# Designing a minibinder against 40S ribosomal protein S12

The target is eukaryotic 40S ribosomal protein S12: MDADTAGGDVPQQVEVGEGGGGGGAMTIKDALKEVLSNALCHDGVARGLREAVKALDKRQALLCLLAKNCNEAGYSRLVEALCNEHNIKLLKIEDKEELGEWVGLCKIDKEGKPRKVVKCSCAVVKEVSGDTEAWAVVQDYIKSKGGAI

The starting binder, 67 residues long, is: QRLIEYIIEGLEELIAYYKRKVRRKMMGEDDEDDEEGMSIEELIMLIKLLEKILRKYRAKLAALRNQ

Here is the predicted structure of the unmutated complex.
Amino acid sequence: MDADTAGGDVPQQVEVGEGGGGGGAMTIKDALKEVLSNALCHDGVARGLREAVKALDKRQALLCLLAKNCNEAGYSRLVEALCNEHNIKLLKIEDKEELGEWVGLCKIDKEGKPRKVVKCSCAVVKEVSGDTEAWAVVQDYIKSKGGAI
Amino acid sequence: QRLIEYIIEGLEELIAYYKRKVRRKMMGEDDEDDEEGMSIEELIMLIKLLEKILRKYRAKLAALRNQ
């Protein structure tokens, strides 16, 4: 058995989707970016402190993303409590600049890299459109990690 | 009911916090933490939203206590 066959059956029949396919497993970050990208196309993301809280209060939220480095402890406490009250899944993201990039609060330079990223402490997904694979990855991740609090 | 009370307390504290921030900005005192970067007008809009939400949760709590 050579290196060509050590993982040779991973892309078995080049099946549609992933799982055993050659496309590789979708990471949680890739899944989140995909869910957010699709939701942005349909005005399905509430971005920033006021819009996020408004969406949580109106029960429009399917998923809440909260930056771990948010210095507003009172805001974070409220968001966590609202998610708990409405049974909304909460994911904490390492960096508010990274979250800002994901929700499109940035400009893309000529090399395709994000620039002028505006920090985003909280974002809410209001709609999941089209691509259930990315959403499934997110949901499985939340189940395996117990979600937020 | 305990979660609703916790939310009410959180709203009251956060509203007070942002009202203090508005007063500081009106007095020309800069906040070194510009994570939010909110103007006085934006802060007032946020305060009004939080107050609206607070009224809803206070009504919800009162309704639960009358059951």

The site centres on a target helix bearing Gly74, Tyr75, Arg77, Leu78, Ala81, Leu82 and Glu85, where the binder's first helix lies. The binder's second helix reaches target Arg50, Lys54 and Asp57, and its acidic connecting loop approaches target Glu72 and Lys96. All structures and outcomes here are computed predictions, untested by experiment.

## Round 1: Leu14→Tyr, Lys21→Phe, Glu35→Ser

In the binder's first helix, Leu14 packs against target Gly74, Tyr75 and Leu78, and Lys21 pairs with target Glu72. In the loop, Glu35 pairs with target Lys96.

Predicted affinity decreases sharply. Tyr14 keeps only target Tyr75, and both salt bridges vanish, so lost packing and lost charge pairing may share the blame.

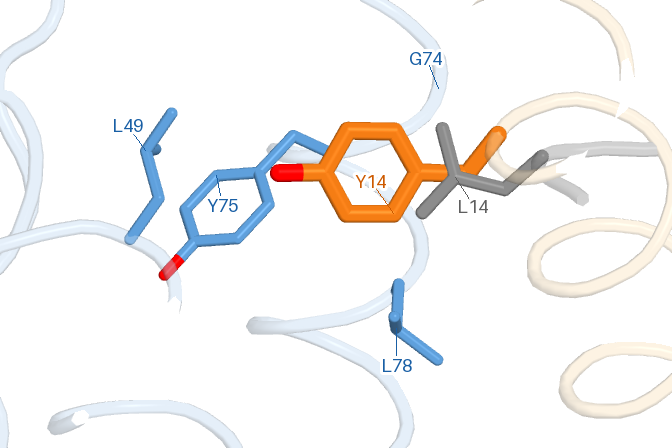
Leu14→Tyr near target Gly74, Tyr75 and Leu78, with the old side chain gray, the new one orange and target residues blue. Each close-up shows one of several predicted models, with close polar atoms joined by dashes; the text counts only contacts that most of the models share.

## Round 2: Tyr18→Phe, Asp33→Asn, Glu35→Asp

Binder Tyr18 only grazes target Leu49, Glu72 and Tyr75, and Asp33 grazes target Asn71. Glu35 has its salt bridge to target Lys96.

Predicted affinity increases, and this design becomes the current lead. Phe18 packs on target Leu49 and Glu72, and Asn33 on target Asn71. The shorter Asp35 keeps the bridge and hydrogen-bonds to target Asn71, backbone included. A better-seated loop is a plausible reason, though no substitution is isolated.

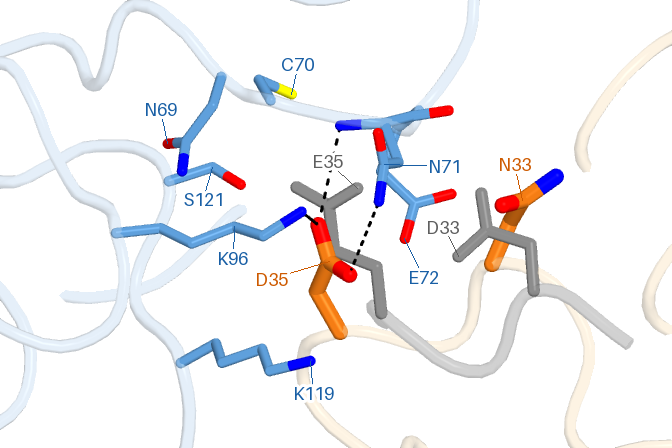
Glu35→Asp and Asp33→Asn with target Asn71, Glu72 and Lys96.

## Round 3: Tyr17→Phe, Met45→Leu, Leu50→Gln

Binder Tyr17 hydrogen-bonds to target Glu72 and packs there and on Ala73. In the second helix, Met45 rests on target Arg50, while Leu50 brushes target Val53 and Leu78.

The result is a large decrease in predicted affinity. Leu45 keeps its contact, but Phe17 has no hydroxyl to donate, and Gln50 makes no lasting contact. A polar group in that greasy neighbourhood may be costly.

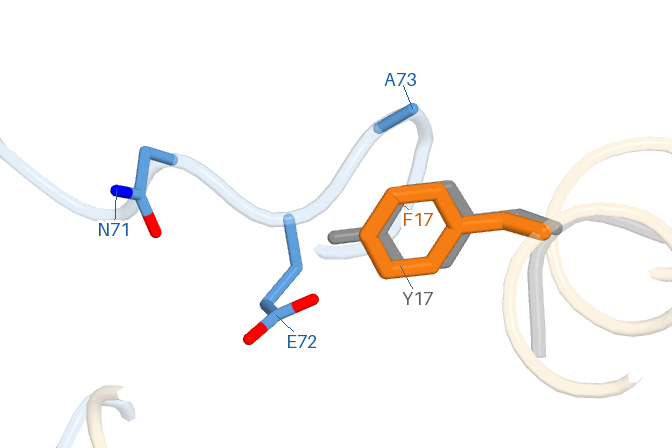
Tyr17→Phe beside target Glu72 and Ala73.

## Round 4: Tyr17→Lys, Lys21→His, Asn33→Lys

Binder Tyr17 and Lys21 both engage target Glu72, by hydrogen bond and salt bridge respectively. Asn33 lies against target Asn71.

Predicted affinity is essentially unchanged, and the lead stands. His21 and Lys33 lose touch with the target, but Lys17 now pairs with target Glu72, perhaps standing in for Lys21.

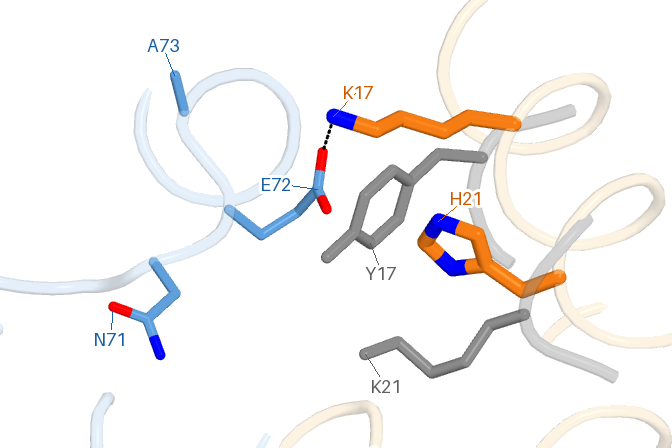
Tyr17→Lys and Lys21→His near target Asn71, Glu72 and Ala73.

## Round 5: Leu3→Phe, Ile7→Val, Leu14→Tyr

Along the binder's first helix, Leu3 covers target Asn84 and Glu85, Ile7 covers target Ala81, Leu82 and Glu85, and Leu14 covers target Gly74, Tyr75 and Leu78.

Predicted affinity decreases steeply. Phe3 and Val7 reach only target Ala81, and Tyr14 again gives up target Gly74 and Leu78. The original aliphatic shapes seem to fit this helix better.

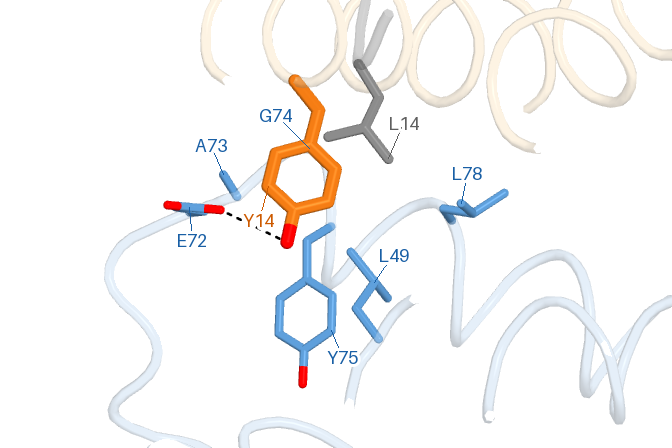
Leu14→Tyr among target Glu72, Gly74, Tyr75 and Leu78.

## Round 6: Tyr6→Lys, Asn33→His, Glu36→Gln

Binder Tyr6 hydrogen-bonds to target Arg77 and packs on Ala81, and Asn33 touches target Asn71. Glu36 lies on target Gly48 and Leu49, hydrogen-bonding to the latter's backbone.

Here predicted affinity decreases greatly. Lys6 and His33 hold no contact, and Gln36 only skims target Val118. Lysine may be repelled by target Arg77, while the neutral amide seems unable to keep the loop's backbone anchor.

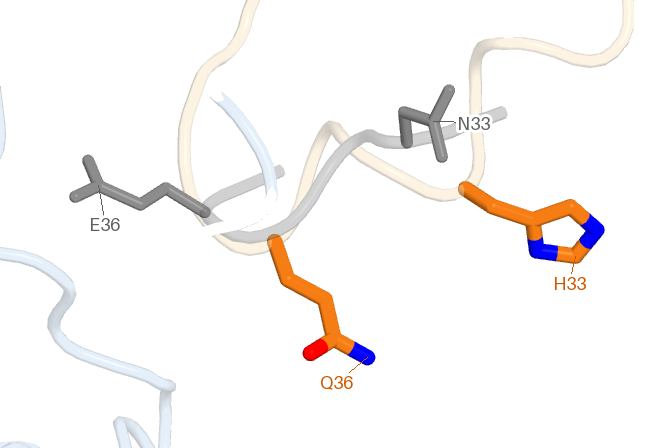
Glu36→Gln and Asn33→His, with the old binder laid onto the new pose and no target residue close enough to draw.

## Round 7: Tyr17→Met, Asp35→Asn, Ile53→Met

Binder Tyr17 hydrogen-bonds to target Glu72, and Asp35 grips target Asn71 and Lys96. Ile53, in the second helix, packs on target Asp57.

Predicted affinity decreases. Met53 extends to target Val53 and Leu82, but Met17 loses the hydrogen bond, and Asn35 scarcely meets the target. Aspartate and asparagine are alike in size, so the charge probably holds this position in place.

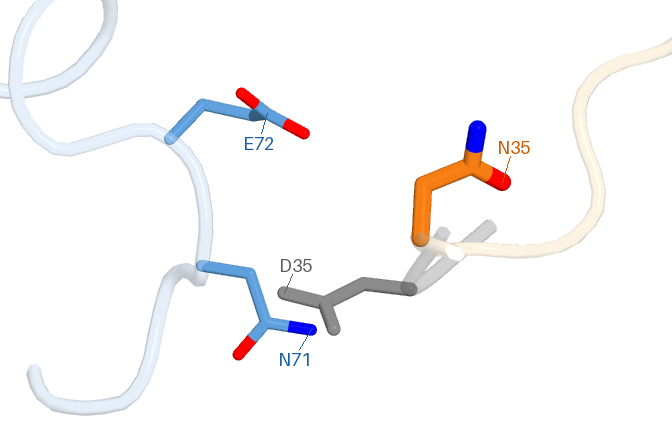
Asp35→Asn near target Asn71 and Glu72, with the old binder laid onto the new pose.

## Round 8: Tyr6→Trp, Leu14→Gln, Met45→Ala

Binder Tyr6 contacts target Arg77 and Ala81, Leu14 contacts target Gly74, Tyr75 and Leu78, and Met45 contacts target Arg50.

This combination decreases predicted affinity. Gln14 preserves leucine's partners, but the bulkier Trp6 disengages and Ala45 hardly reaches target Arg50. Those lost contacts are the likelier cause.

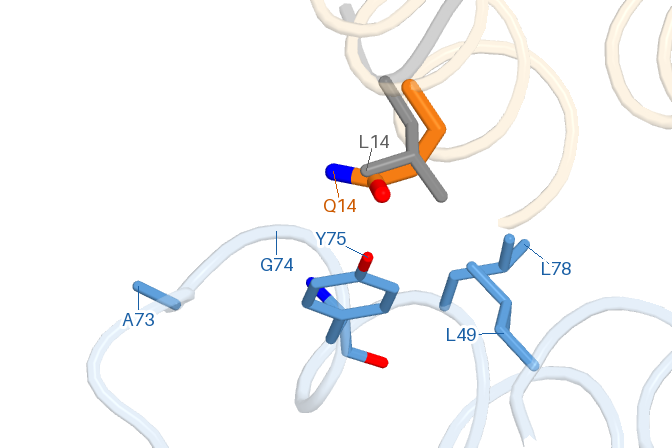
Leu14→Gln against target Gly74, Tyr75 and Leu78.

## Round 9: Met38→Leu, Ile53→Pro, Lys56→Asn

In the binder's loop, Met38 grazes target Leu49. Ile53 packs on target Asp57, and Lys56 forms a salt bridge with it.

A large decrease in predicted affinity follows, and the binder shifts position. Leu38 finds target Arg50 and Tyr75, but Pro53 and Asn56 both leave target Asp57. Proline lacks a backbone NH and probably distorts the second helix.

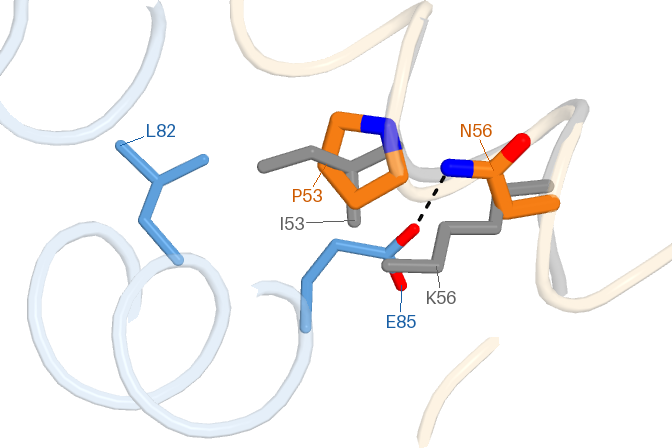
Ile53→Pro and Lys56→Asn near target Leu82 and Glu85, with the old binder laid onto the new pose.

## Round 10: Leu14→Ala, Glu36→Gln, Leu46→Phe

Binder Leu14 spans target Gly74, Tyr75 and Leu78, and Glu36 bonds to the backbone of target Leu49. Leu46, in the second helix, packs on target Leu49 and Arg50.

Predicted affinity decreases. Ala14 reaches only target Gly74, and Gln36 trades its backbone bond for one to target Ser121. Phe46 adds target Val53 and Tyr75, apparently without compensating.

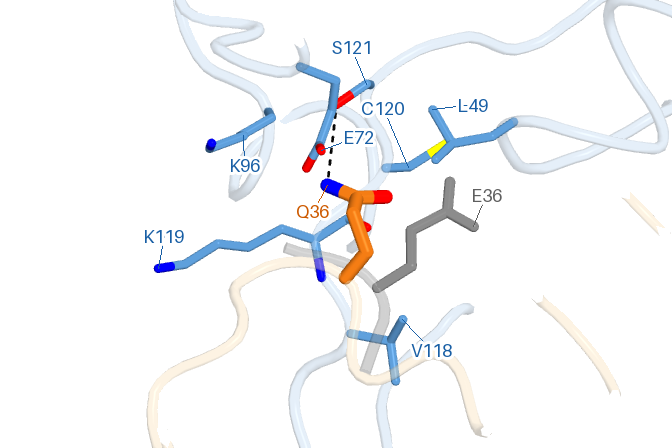
Glu36→Gln near target Leu49 and Ser121.

## Round 11: Leu46→Ala, Leu49→Ile, Ile53→Arg

These substitutions line the binder's second helix, where Leu46 touches target Leu49 and Arg50, Leu49 touches target Arg50 and Lys54, and Ile53 touches target Asp57.

Predicted affinity decreases drastically, and the binder cannot be placed reliably, so new contacts cannot be read. Trimming the hydrophobic face while adding a charge may leave too little to dock with.

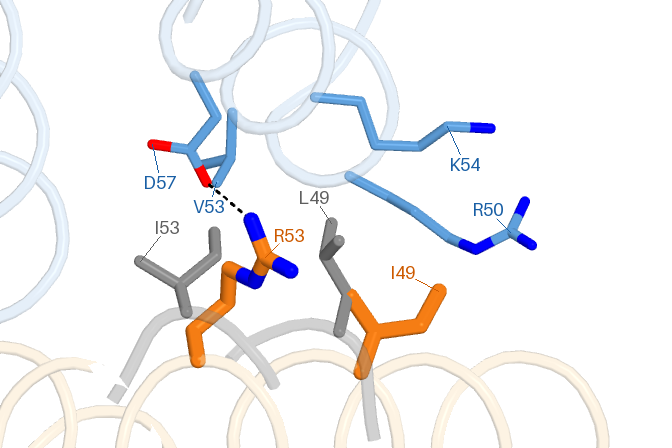
Ile53→Arg and Leu49→Ile with target Arg50, Val53, Lys54 and Asp57.

## Round 12: Asp35→Glu, Glu36→Gln, Leu46→Ala

Binder Asp35 and Glu36 tie the loop to target Asn71, Lys96 and Leu49. Leu46 packs on target Leu49 and Arg50.

There is a large decrease in predicted affinity. Glu35 makes no stable contact, Gln36 merely brushes target Lys119, and Ala46 keeps only target Arg50. The loop seems to need the right length as well as charge.

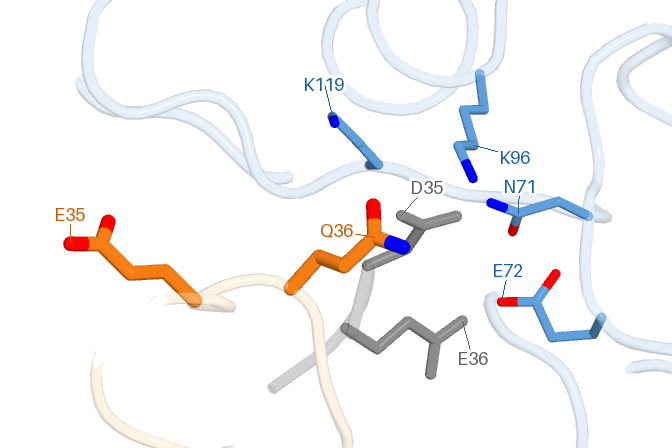
Asp35→Glu and Glu36→Gln near target Asn71, Lys96 and Lys119, with the old binder laid onto the new pose.

## Round 13: Tyr17→Glu, Leu50→Phe, Ile53→Met

Binder Tyr17 hydrogen-bonds to target Glu72, Leu50 skims target Val53 and Leu78, and Ile53 rests on target Asp57.

Predicted affinity holds about level, so the round 2 design remains the current lead. Glu17 puts a like charge beside target Glu72, and Phe50 stays marginal. Met53 again reaches target Val53 and Leu82, which may offset the repulsion.

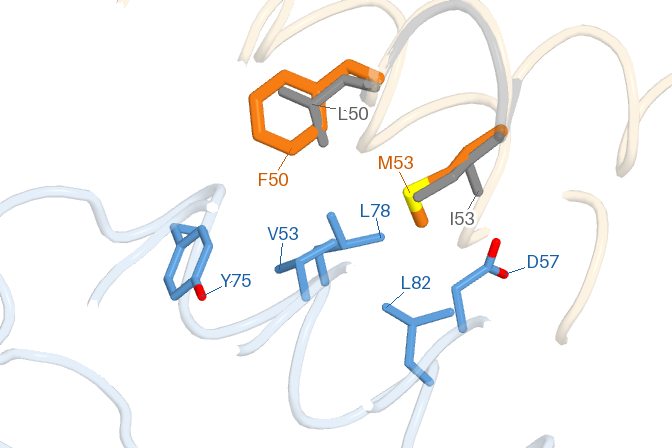
Ile53→Met and Leu50→Phe with target Val53, Asp57, Leu78 and Leu82.

## Round 14: Gly10→Leu, Leu14→Asn, Met45→Arg

Gly10, in the binder's first helix, has no stable target contact. Leu14 packs on target Gly74, Tyr75 and Leu78, and Met45 on target Arg50.

Predicted affinity increases, and all three substitutions pass into the new lead. Leu10 packs on target Arg77 and Leu78, Asn14 hydrogen-bonds to the backbone of target Gly74 and Tyr75, and Arg45 still lies on target Arg50. Leucine probably fills a gap and steadies the helix, covering target Leu78 while asparagine satisfies exposed backbone. Their separate contributions are unknown.

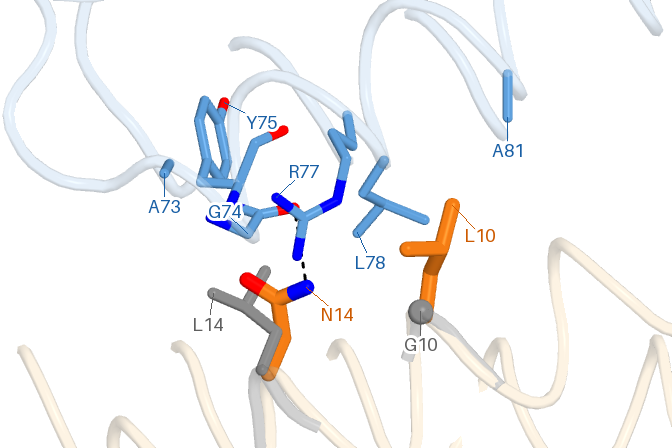
Leu14→Asn and Gly10→Leu against target Gly74, Tyr75, Arg77 and Leu78.

## Round 15: Tyr6→Trp, Ile7→Leu, Asn14→Ser

Binder Tyr6 now packs only on target Ala81, and Ile7 on target Ala81, Leu82 and Glu85. Asn14 bonds to the backbone of target Gly74 and Tyr75.

Predicted affinity decreases by a wide margin. Leu7 keeps isoleucine's partners, but Trp6 again disengages. Ser14 bonds only to target Gly74, probably being too short to replace the amide.

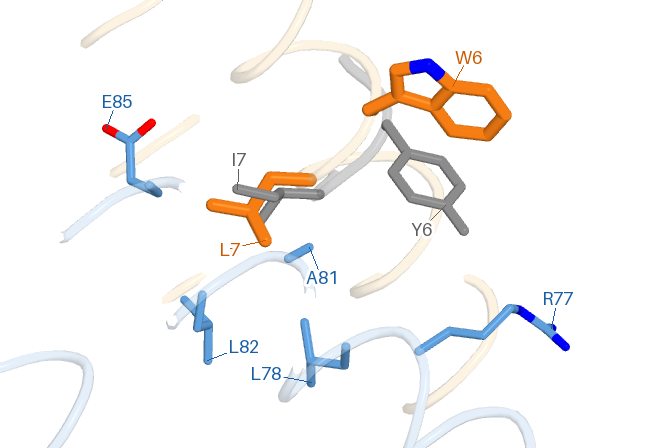
Ile7→Leu and Tyr6→Trp near target Ala81, Leu82 and Glu85.

## Round 16: Leu10→Ile, Leu46→Ile, Lys56→Met

Binder Leu10 packs on target Arg77 and Leu78, and Leu46 on target Leu49 and Arg50. Lys56 pairs with target Asp57.

The substitutions decrease predicted affinity. Both isoleucines keep the same partners, whereas uncharged Met56 cannot form the salt bridge. That is the clearest loss, though β-branching may also suit these helices less well.

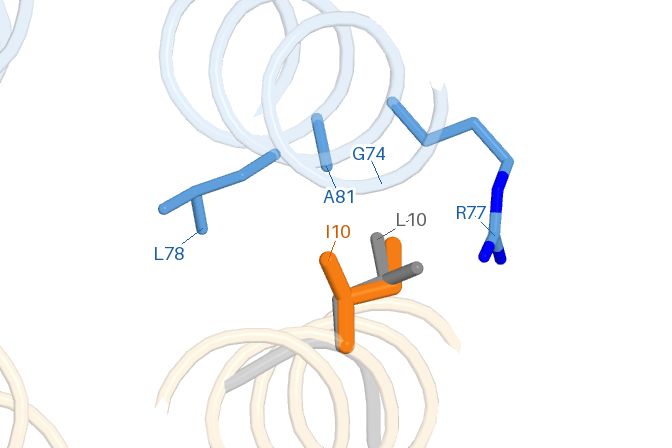
Leu10→Ile beside target Arg77 and Leu78, with the old binder laid onto the new pose.

## Round 17: Ile7→Met, Leu10→Phe, Leu50→Ala

Binder Ile7 meets target Ala81, Leu82 and Glu85, Leu10 meets target Arg77 and Leu78, and Leu50 now packs on target Val53.

Predicted affinity decreases substantially. Phe10 adds target Ala81, but Met7 retains only that residue and Ala50 loses contact. Binder Leu3, Tyr6 and Leu11 also lose packing, suggesting that the ring props the helix away.

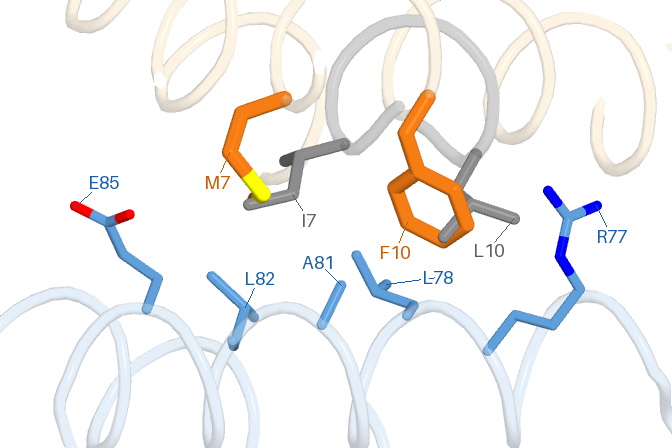
Ile7→Met and Leu10→Phe along target Arg77, Leu78, Ala81 and Leu82.

## Round 18: Tyr17→Asp, Phe18→Glu, Tyr57→Trp

Binder Tyr17 hydrogen-bonds to target Glu72, and Phe18 packs on target Leu49. Tyr57, in the second helix, lies on target Leu82 and hydrogen-bonds to Glu85 and His86.

The decrease in predicted affinity is large. Asp17 disengages, and Glu18 gives up hydrophobic packing to sit near target Glu72, where repulsion is likely. Trp57 still packs, but swaps tyrosine's hydrogen bonds for one to target Asp57.

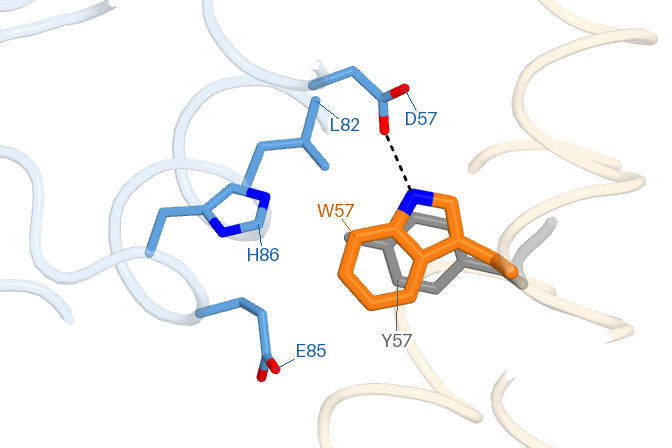
Tyr57→Trp among target Asp57, Leu82, Glu85 and His86.

## The final design

The round 14 design is the best overall, with higher predicted affinity than the start and a confidently modelled interface. It carries Gly10→Leu, Leu14→Asn, Tyr18→Phe, Asp33→Asn, Glu35→Asp and Met45→Arg.

Its sequence is: QRLIEYIIELLEENIAYFKRKVRRKMMGEDDENDDEGMSIEELIRLIKLLEKILRKYRAKLAALRNQ

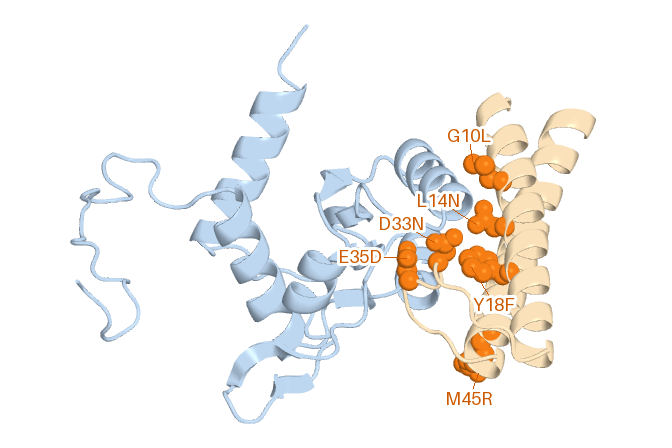
The final complex, with the target pale blue, the binder pale orange and side chains that differ from the start as orange spheres.

## What this target wants from a binder

Because substitutions came in groups, these preferences are inferences. The predictions favor aliphatic side chains at binder positions 3, 7, 10 and 11, packed along the target helix from Arg77 to Glu85. They favor tyrosine at 6 and, alongside Leu10, asparagine at 14 for the backbone of target Gly74 and Tyr75. Phe18 covers target Leu49, and Tyr17 and Lys21 offer polar partners to target Glu72, though that region tolerates some change.

In the binder's loop, the predictions favor Asp35 for target Asn71 and Lys96, and Glu36 for the backbone of target Leu49. The second helix does best with hydrophobic residues at 46, 49, 50 and 53, Lys56 facing target Asp57, and Tyr57 beside target Glu85 and His86.

The predictions disfavor designs with tryptophan or lysine at binder position 6, aromatic rings at 10 or 14, neutralized acids at 35 or 36, or an added acid at 18. The same goes for those that cut the second helix's hydrophobic face back to alanine or interrupt it with proline.